A lone phenylalanine, the only aromatic residue of the site, sits on a strand among valines and acidic side chains. This surface belongs to the glycine cleavage system H protein from Aquificota, the target of a 65-residue minibinder. Every structure and outcome here is a computed prediction, and none comes from an assay.

Target: MAVEEFRVEEGRYYTKDHFWVKVDGDDAVIGITDYGQHQLGDVVFVELPEVGAEVEAGEKVGSIESVKAAVDIFSPLTGKIIAVNEDLKEDPSLINTDPYGEGWLFEMKMADPTELEDLMLDVDYKAYIEEIEAEEE

Starting binder: SREEEIKKVLKKMKKIIKNRGKEFSMEEKVKIFKILARFFFGEEFAESISEDEIIKRIKEYFENN

Here is the predicted structure of the unmutated complex.
């Protein structure tokens, strides 16, 4: 897959650890990016946070396990976990096939929405992954 | 029991592999077994089963189910 063909959804926020944040009012949905799931490979298990947990930005809240690798899930924001994607317990491949949709990880209520100012926009994230791929050459 | 735990891991493993719709090598299947064993029944359980036994159990289960 060519570098310019990794999908980056418009209107979301992104982290350098390859998580996206979709904001809806005071709530945010979190998932792994298309680039992130491609680098991770075939996902076979996801450890999700507990609903009701209060977490800080940068805190490990779970993990994604593939045949090739494992990555920690870091919360991009401070707040409270209000939902997790239970479908991933039965079919973790949704992370690979639909990372921006059915492969979502968890939803949280943001304690401090100004933390979004520290995250990348879609254009910044696209430039970031293009830079990473160019350096791997 | 240990036998029931191993069977549960194999059953879950087969479902995950079926949902992927691709073939995995035996090396990859051993990795999947260990991942699931650790998360479902803990690290001590996962470490108690040799790779040779994992391979044997995978072959037996996938041939008979």
């Amino acid at each position: 897959m060519a570098v310019e063909e990794f999908r980056v959804e418009e209107g979301r926020y992104y982290t350098k650890d390859h998580f996206w944040v979709k904001v809806d009012g005071d709530d945010a949905v979190i998932g792994i990016t298309d680039y992130g799931q491609h680098q991770l490979g075939d996902v076979v298990f996801v450890e999700l946070p507990e609903v009701g947990a209060e977490v800080e930005a940068g805190e490990k809240v779970g993990s994604i396990e593939s045949v090739k690798a494992a990555v920690d899930i870091f919360s991009p924001l401070t707040g409270k976990i209000i939902a997790v994607n239970e479908d991933l317990k039965e079919d973790p491949s949704l992370i690979n096939t639909d990372p921006y949709g059915e492969g979502w990880l968890f939803e949280m209520k943001m304690a401090d929405p100004t933390e979004l100012e520290d995250l990348m926009l879609d254009v910044d994230y696209k430039a970031y992954i293009e830079e990473i791929e160019a350096e791997e050459e | 029991s240990r036998e029931e735990e191993i069977k549960k891991v194999l059953k879950k493993m087969k479902k995950i592999i079926k949902n992927r719709g691709k073939e995995f090598s035996m090396e990859e299947k051993v990795k999947i077994f260990k991942i699931l064993a650790r998360f479902f029944f803990g690290e001590e359980f996962a470490e108690s089963i040799s790779e040779d036994e994992i391979i044997k159990r995978i072959k037996e289960y996938f041939e008979n189910n």

The binder's first helix reaches the target's Val44, Asp42 and the stretch from Lys89 to Asn96. Its second helix lies against the target's Val44, Phe45, Glu47, Glu65 and Val67, and the connecting loop meets Asp42 and Val67. Each candidate carries one mutation and is compared with the working design, the best so far, which at first is the starting binder.

We begin with N19R in the first helix, and predicted binding moves sharply downward. Asn19 only grazes the target's Glu90, Asp91 and Ser93, and with arginine the model cannot place the binder reliably. A positive charge looks attractive beside these acids, but the long side chain may not fit.

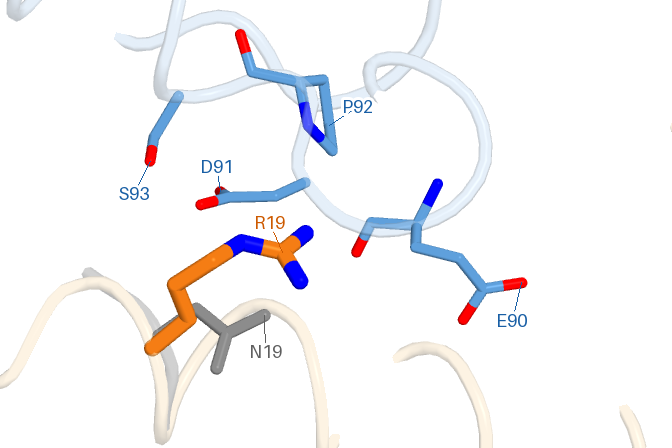
N19R laid onto the earlier pose near the target's Glu90, Asp91 and Ser93, with the old side chain gray, the new one orange and target residues blue. Throughout, dashed lines are the polar contacts of just the one model drawn; a bond that most other predictions lack is treated as absent in the text.

I32K, in the second helix, is predicted to destabilize the complex. Ile32 rests on the target's Val44 and Val67, whereas the lysine forms salt bridges with the target's Asp112 and Glu115 in a different pose. A charge probably suits the valine patch poorly.

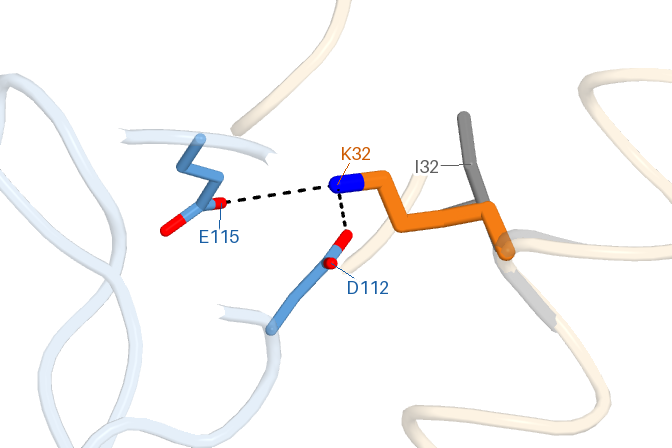
I32K with the target's Asp112 and Glu115, the old binder laid onto the new pose.

From what the model says, L36M in the same helix likely diminishes binding. Leu36 brushes the target's Val44 and Phe45, and methionine brushes only Val44. The binder's Ile16 gains the target's Pro92, but its Glu28 loses Val67 and its Ile35 loses Val44, so a mild substitution appears to disturb neighboring packing.

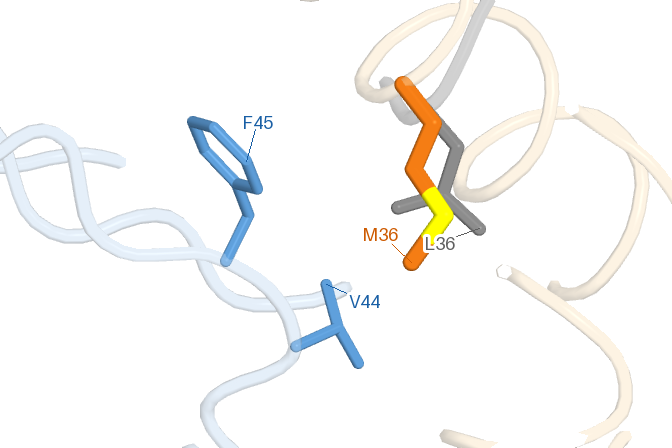
L36M beside the target's Val44 and Phe45.

With F24H, in the loop, computed binding goes down. Phe24 lies against the target's Asp42 and Val67, and the histidine variant has no dependable pose. The smaller, more polar ring may cover this spot less well.

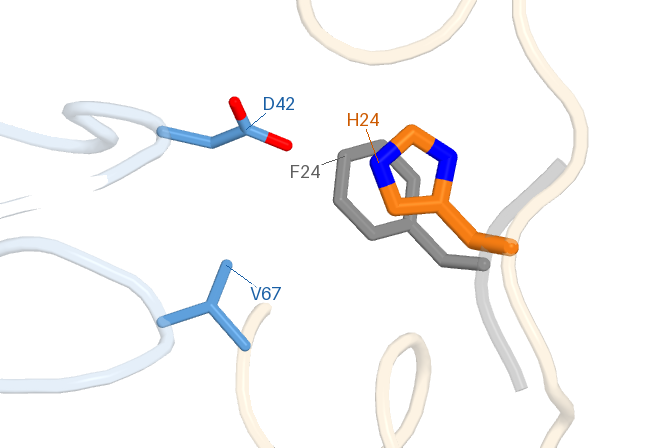
F24H beside the target's Asp42 and Val67.

R38E, in the second helix, strongly destabilizes the modelled complex. Arg38 makes a salt bridge with the target's Glu65, and after the charge reversal no convincing arrangement emerges. Attraction has presumably become repulsion.

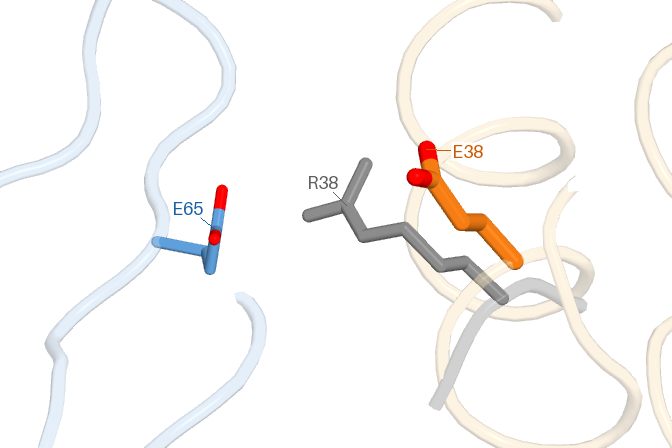
R38E beside the target's Glu65.

The model suggests that L36R greatly weakens binding. Leucine's light touch on the target's Val44 and Phe45 gives way to an uncertain pose. Since methionine also falls short here, leucine's compact, nonpolar shape may matter more than its sparse contacts imply.

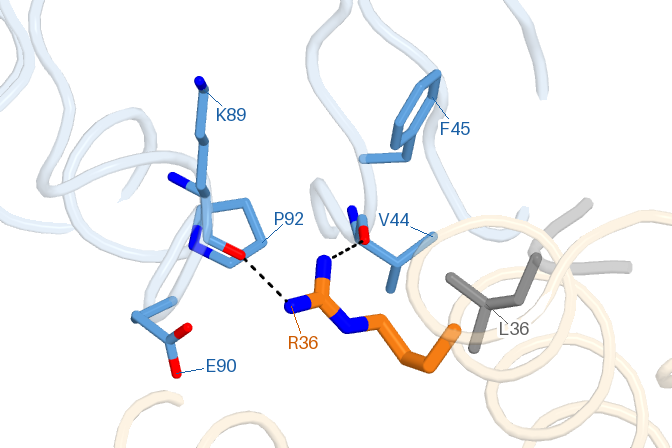
L36R near the target's Val44, Phe45 and Glu90.

After F24Y, predicted binding moves neither clearly up nor down. Tyrosine trades the phenylalanine's packing against the target's Asp42 and Val67 for a hydrogen bond to Asp42, while the binder's Leu36 settles onto the target's Phe45. The exchange seems about even, and the working design keeps Phe24.

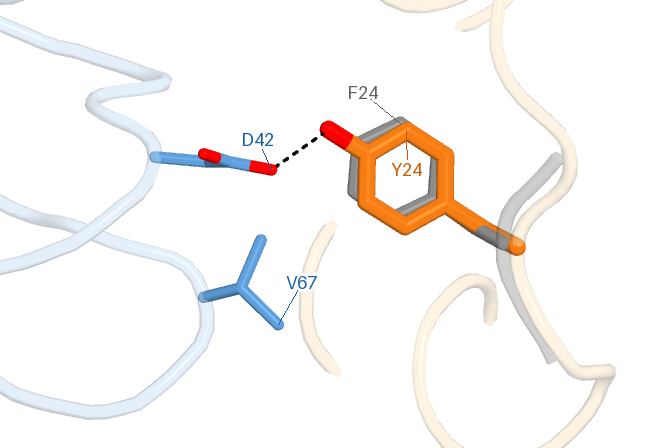
F24Y beside the target's Asp42 and Val67.

K15F, in the first helix, is computed to destabilize the complex severely. Lys15 pairs with the target's Glu90, and with phenylalanine the binder's placement becomes unreliable. A nonpolar ring cannot make that salt bridge, which plausibly helps anchor the helix.

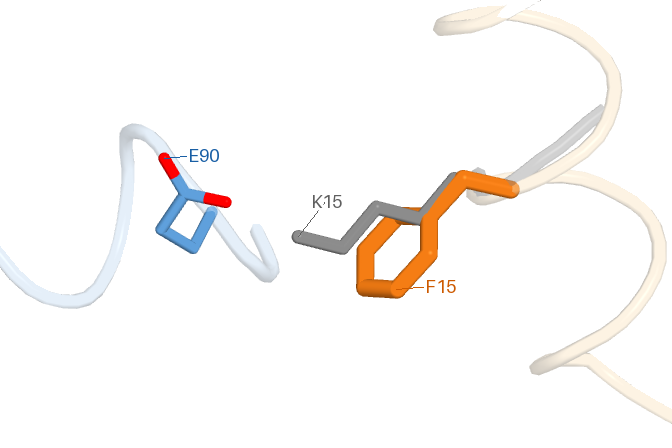
K15F laid onto the earlier pose beside the target's Glu90.

According to the model, I35H in the second helix likely reduces binding a great deal. Ile35 nestles against the target's Val44 and Glu65, while histidine yields no trustworthy pose. A flat, polar ring may be a poor match for this space.

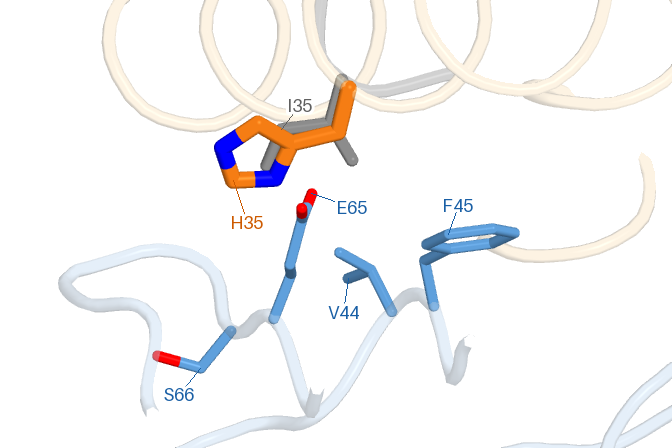
I35H near the target's Val44, Phe45 and Glu65.

With I35L, expected binding drops steeply. Isoleucine's packing on the target's Val44 and Glu65 is again replaced by an unsettled pose. Leucine has the same size and hydrophobicity but branches farther from the backbone, so the two substitutions together suggest a requirement for shape.

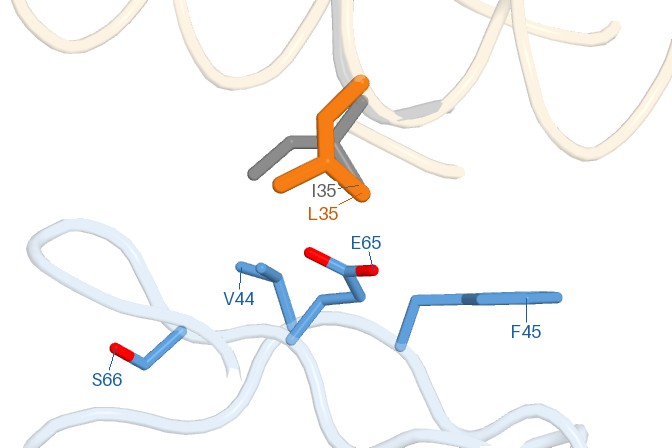
I35L near the target's Val44, Phe45 and Glu65.

F40L, in the second helix, stabilizes the predicted complex. Phe40 leans on the target's Phe45, whereas leucine makes no lasting contact with the target. The contacts do not explain this gain. The mutation is carried forward into the working design.

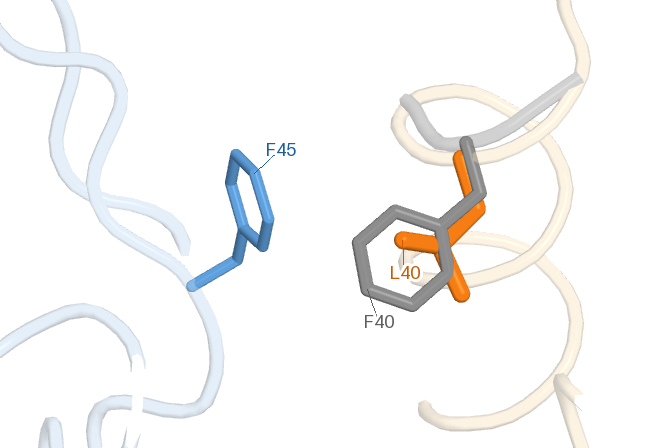
F40L near the target's Phe45.

By the model's account, F24I likely diminishes binding greatly. Unlike the phenylalanine at the target's Asp42 and Val67, isoleucine holds no steady contact, and the binder's Ile35 also loses the target's Glu65. With tyrosine tolerated and histidine not, this loop position seems to prefer a six-membered aromatic ring.

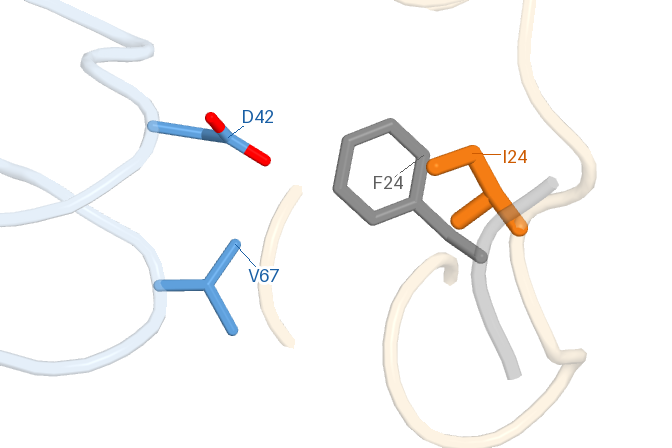
F24I near the target's Asp42 and Val67.

F39R, in the second helix, moves predicted binding sharply upward. Phe39 lies across the target's Phe45, Glu47 and Glu65. Arginine keeps the packing on Phe45 and forms salt bridges with both glutamates, probably because its hydrocarbon stem suits the ring while its charged tip suits the acids. Elsewhere, the binder's Lys22 gains packing on the target's Asp42 and its Lys31 on Val67, although its Glu28 comes near the like-charged Asp42. Arg39 joins Leu40 in the working design.

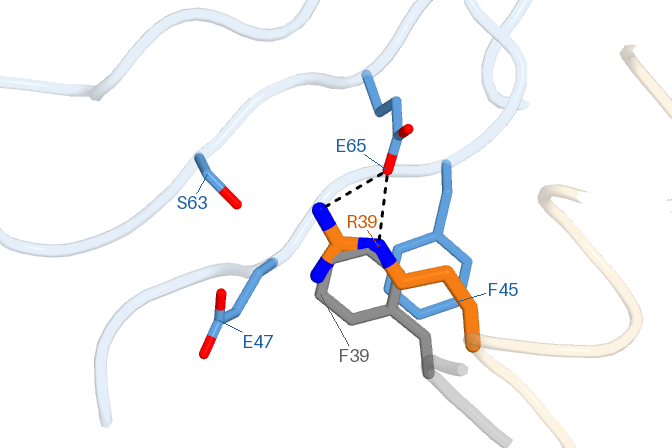
F39R among the target's Phe45, Glu47, Ser63 and Glu65.

R39E is predicted to destabilize the complex greatly. Glutamate still touches the target's Phe45, but arginine's salt bridges are gone and a negative charge now sits close to the target's Glu65. The binder's Arg20 gains a hydrogen bond to the target's Asn96, which apparently does not compensate.

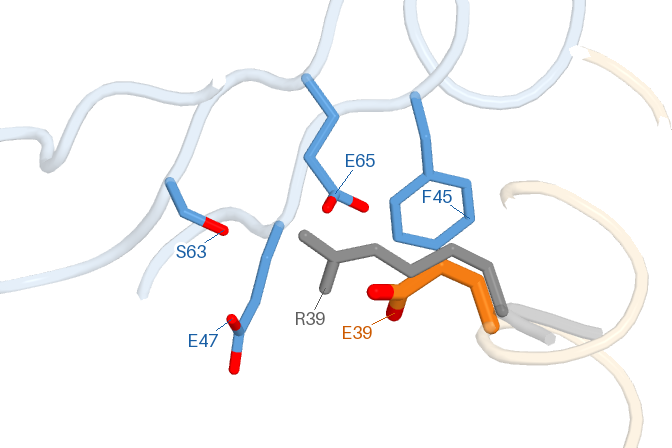
R39E among the target's Phe45, Glu47, Ser63 and Glu65.

The model indicates that R39P likely cuts binding substantially. Proline also retains the target's Phe45 while losing the bridges to Glu47 and Glu65, and nearby packing rearranges. Beyond the missing charge, proline may strain the helix, since it lacks a backbone amide hydrogen.

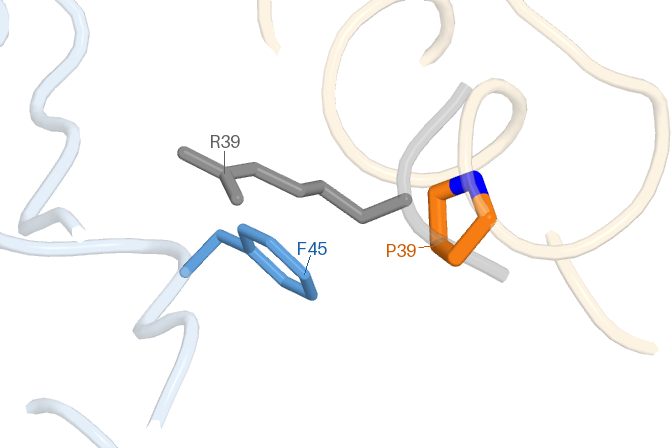
R39P beside the target's Phe45, the old binder laid onto the new pose.

With R39A, computed binding falls a long way. Alanine touches the target's Phe45 but forms no salt bridges, and the contacts of the binder's Asn19, Arg20 and Lys22 shift. Alanine favors helices and brings no repulsion, so this is the clearest sign that arginine's reach to the glutamates matters. Every residue tried here contacts Phe45, so that contact alone seems insufficient.

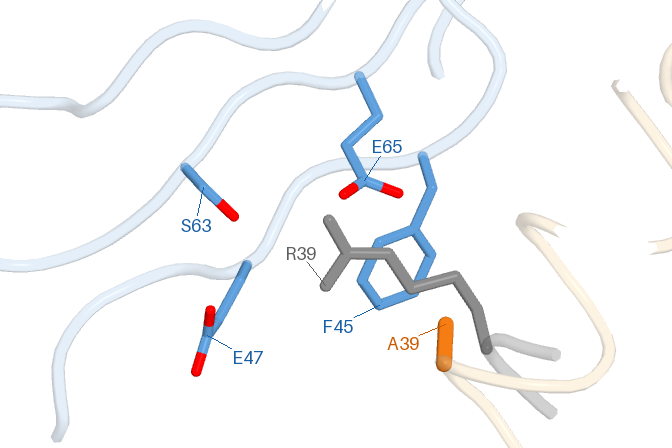
R39A among the target's Phe45, Glu47, Ser63 and Glu65.

K22N, in the loop, destabilizes the modelled complex. Lys22 both lies against the target's Asp42 and forms a salt bridge with it, whereas the shorter, neutral asparagine scarcely reaches it. The lost length and charge probably account for the decline, even though the binder's Arg20 gains packing on Asp42.

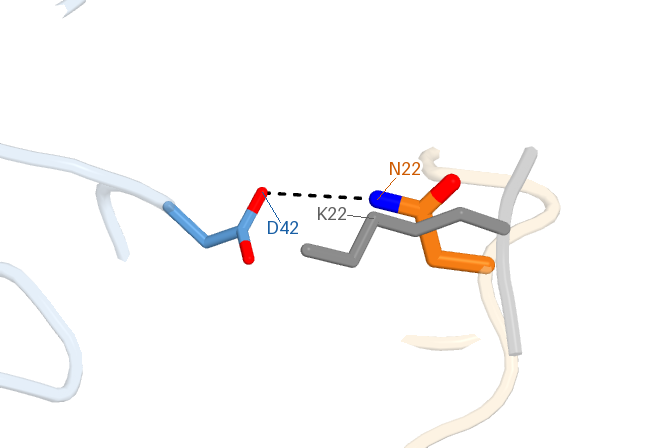
K22N beside the target's Asp42.

From what the model says, R20L in the first helix likely enhances binding. Arg20 forms a salt bridge with the target's Asp42 and rests on Ser93 and Asn96, while leucine packs against Asp42 and Ser93. The binder's Lys31 and Leu36 lose packing on the target's Val67 and Val44, respectively, but its Glu28 no longer crowds Asp42. Perhaps that relief and a compact fit outweigh the lost bridge, especially as the binder's Lys22 still pairs with Asp42. The mutation is kept.

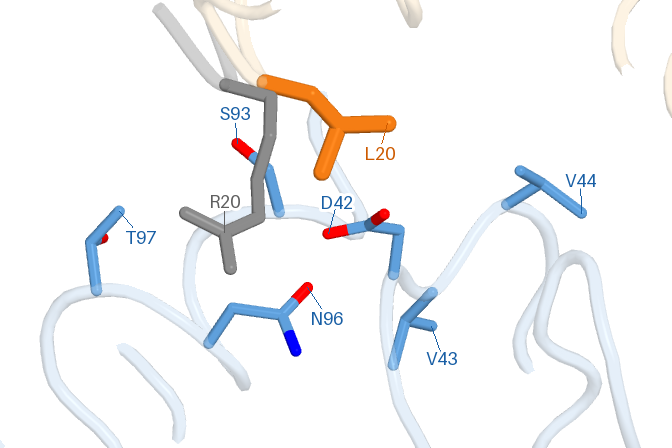
R20L near the target's Asp42, Ser93 and Asn96.

The best design overall combines F40L, F39R and R20L. It is predicted to bind far better than the starting binder, with a confidently modelled interface in which Arg39 also hydrogen bonds to the target's Ser63.

Final binder: SREEEIKKVLKKMKKIIKNLGKEFSMEEKVKIFKILARRLFGEEFAESISEDEIIKRIKEYFENN

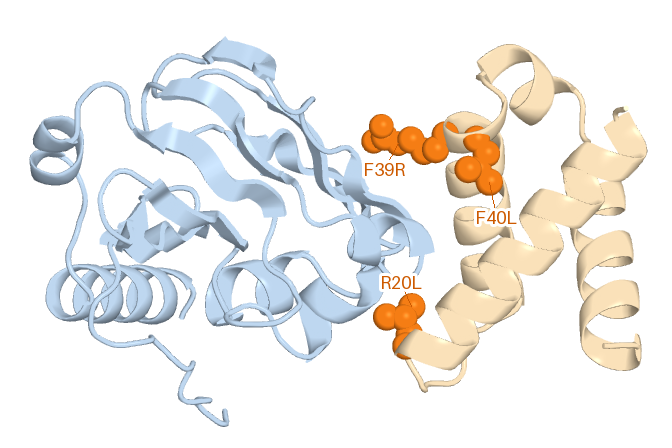
The whole final complex, with the target pale blue, the binder pale orange and the side chains changed by R20L, F39R and F40L as orange spheres.

For this target, the predictions favor a closely fitted nonpolar center bordered by positive charges. At the center, the binder's Ile16, Ile32 and Ile35 cover the target's Val44, with Ile32 extending to Val67 and Leu36 preferred alongside. At the border, the binder's Lys15 meets the target's Glu90, Lys22 meets Asp42, Arg38 meets Glu65, and Arg39 spans Glu47 and Glu65 while resting on Phe45. Binder position 24 does best with phenylalanine or tyrosine, and positions 20 and 40 do better with leucine than with their starting residues.

The predictions disfavor charges at binder positions 32 and 36, acids facing the target's Glu65, loss of the positive side chains at 15, 22, 38 or 39, and even a modest change of shape at 35. Nor does every acidic patch call for arginine: near the target's Asp91 and Asp42, the model prefers the binder's Asn19 and Leu20.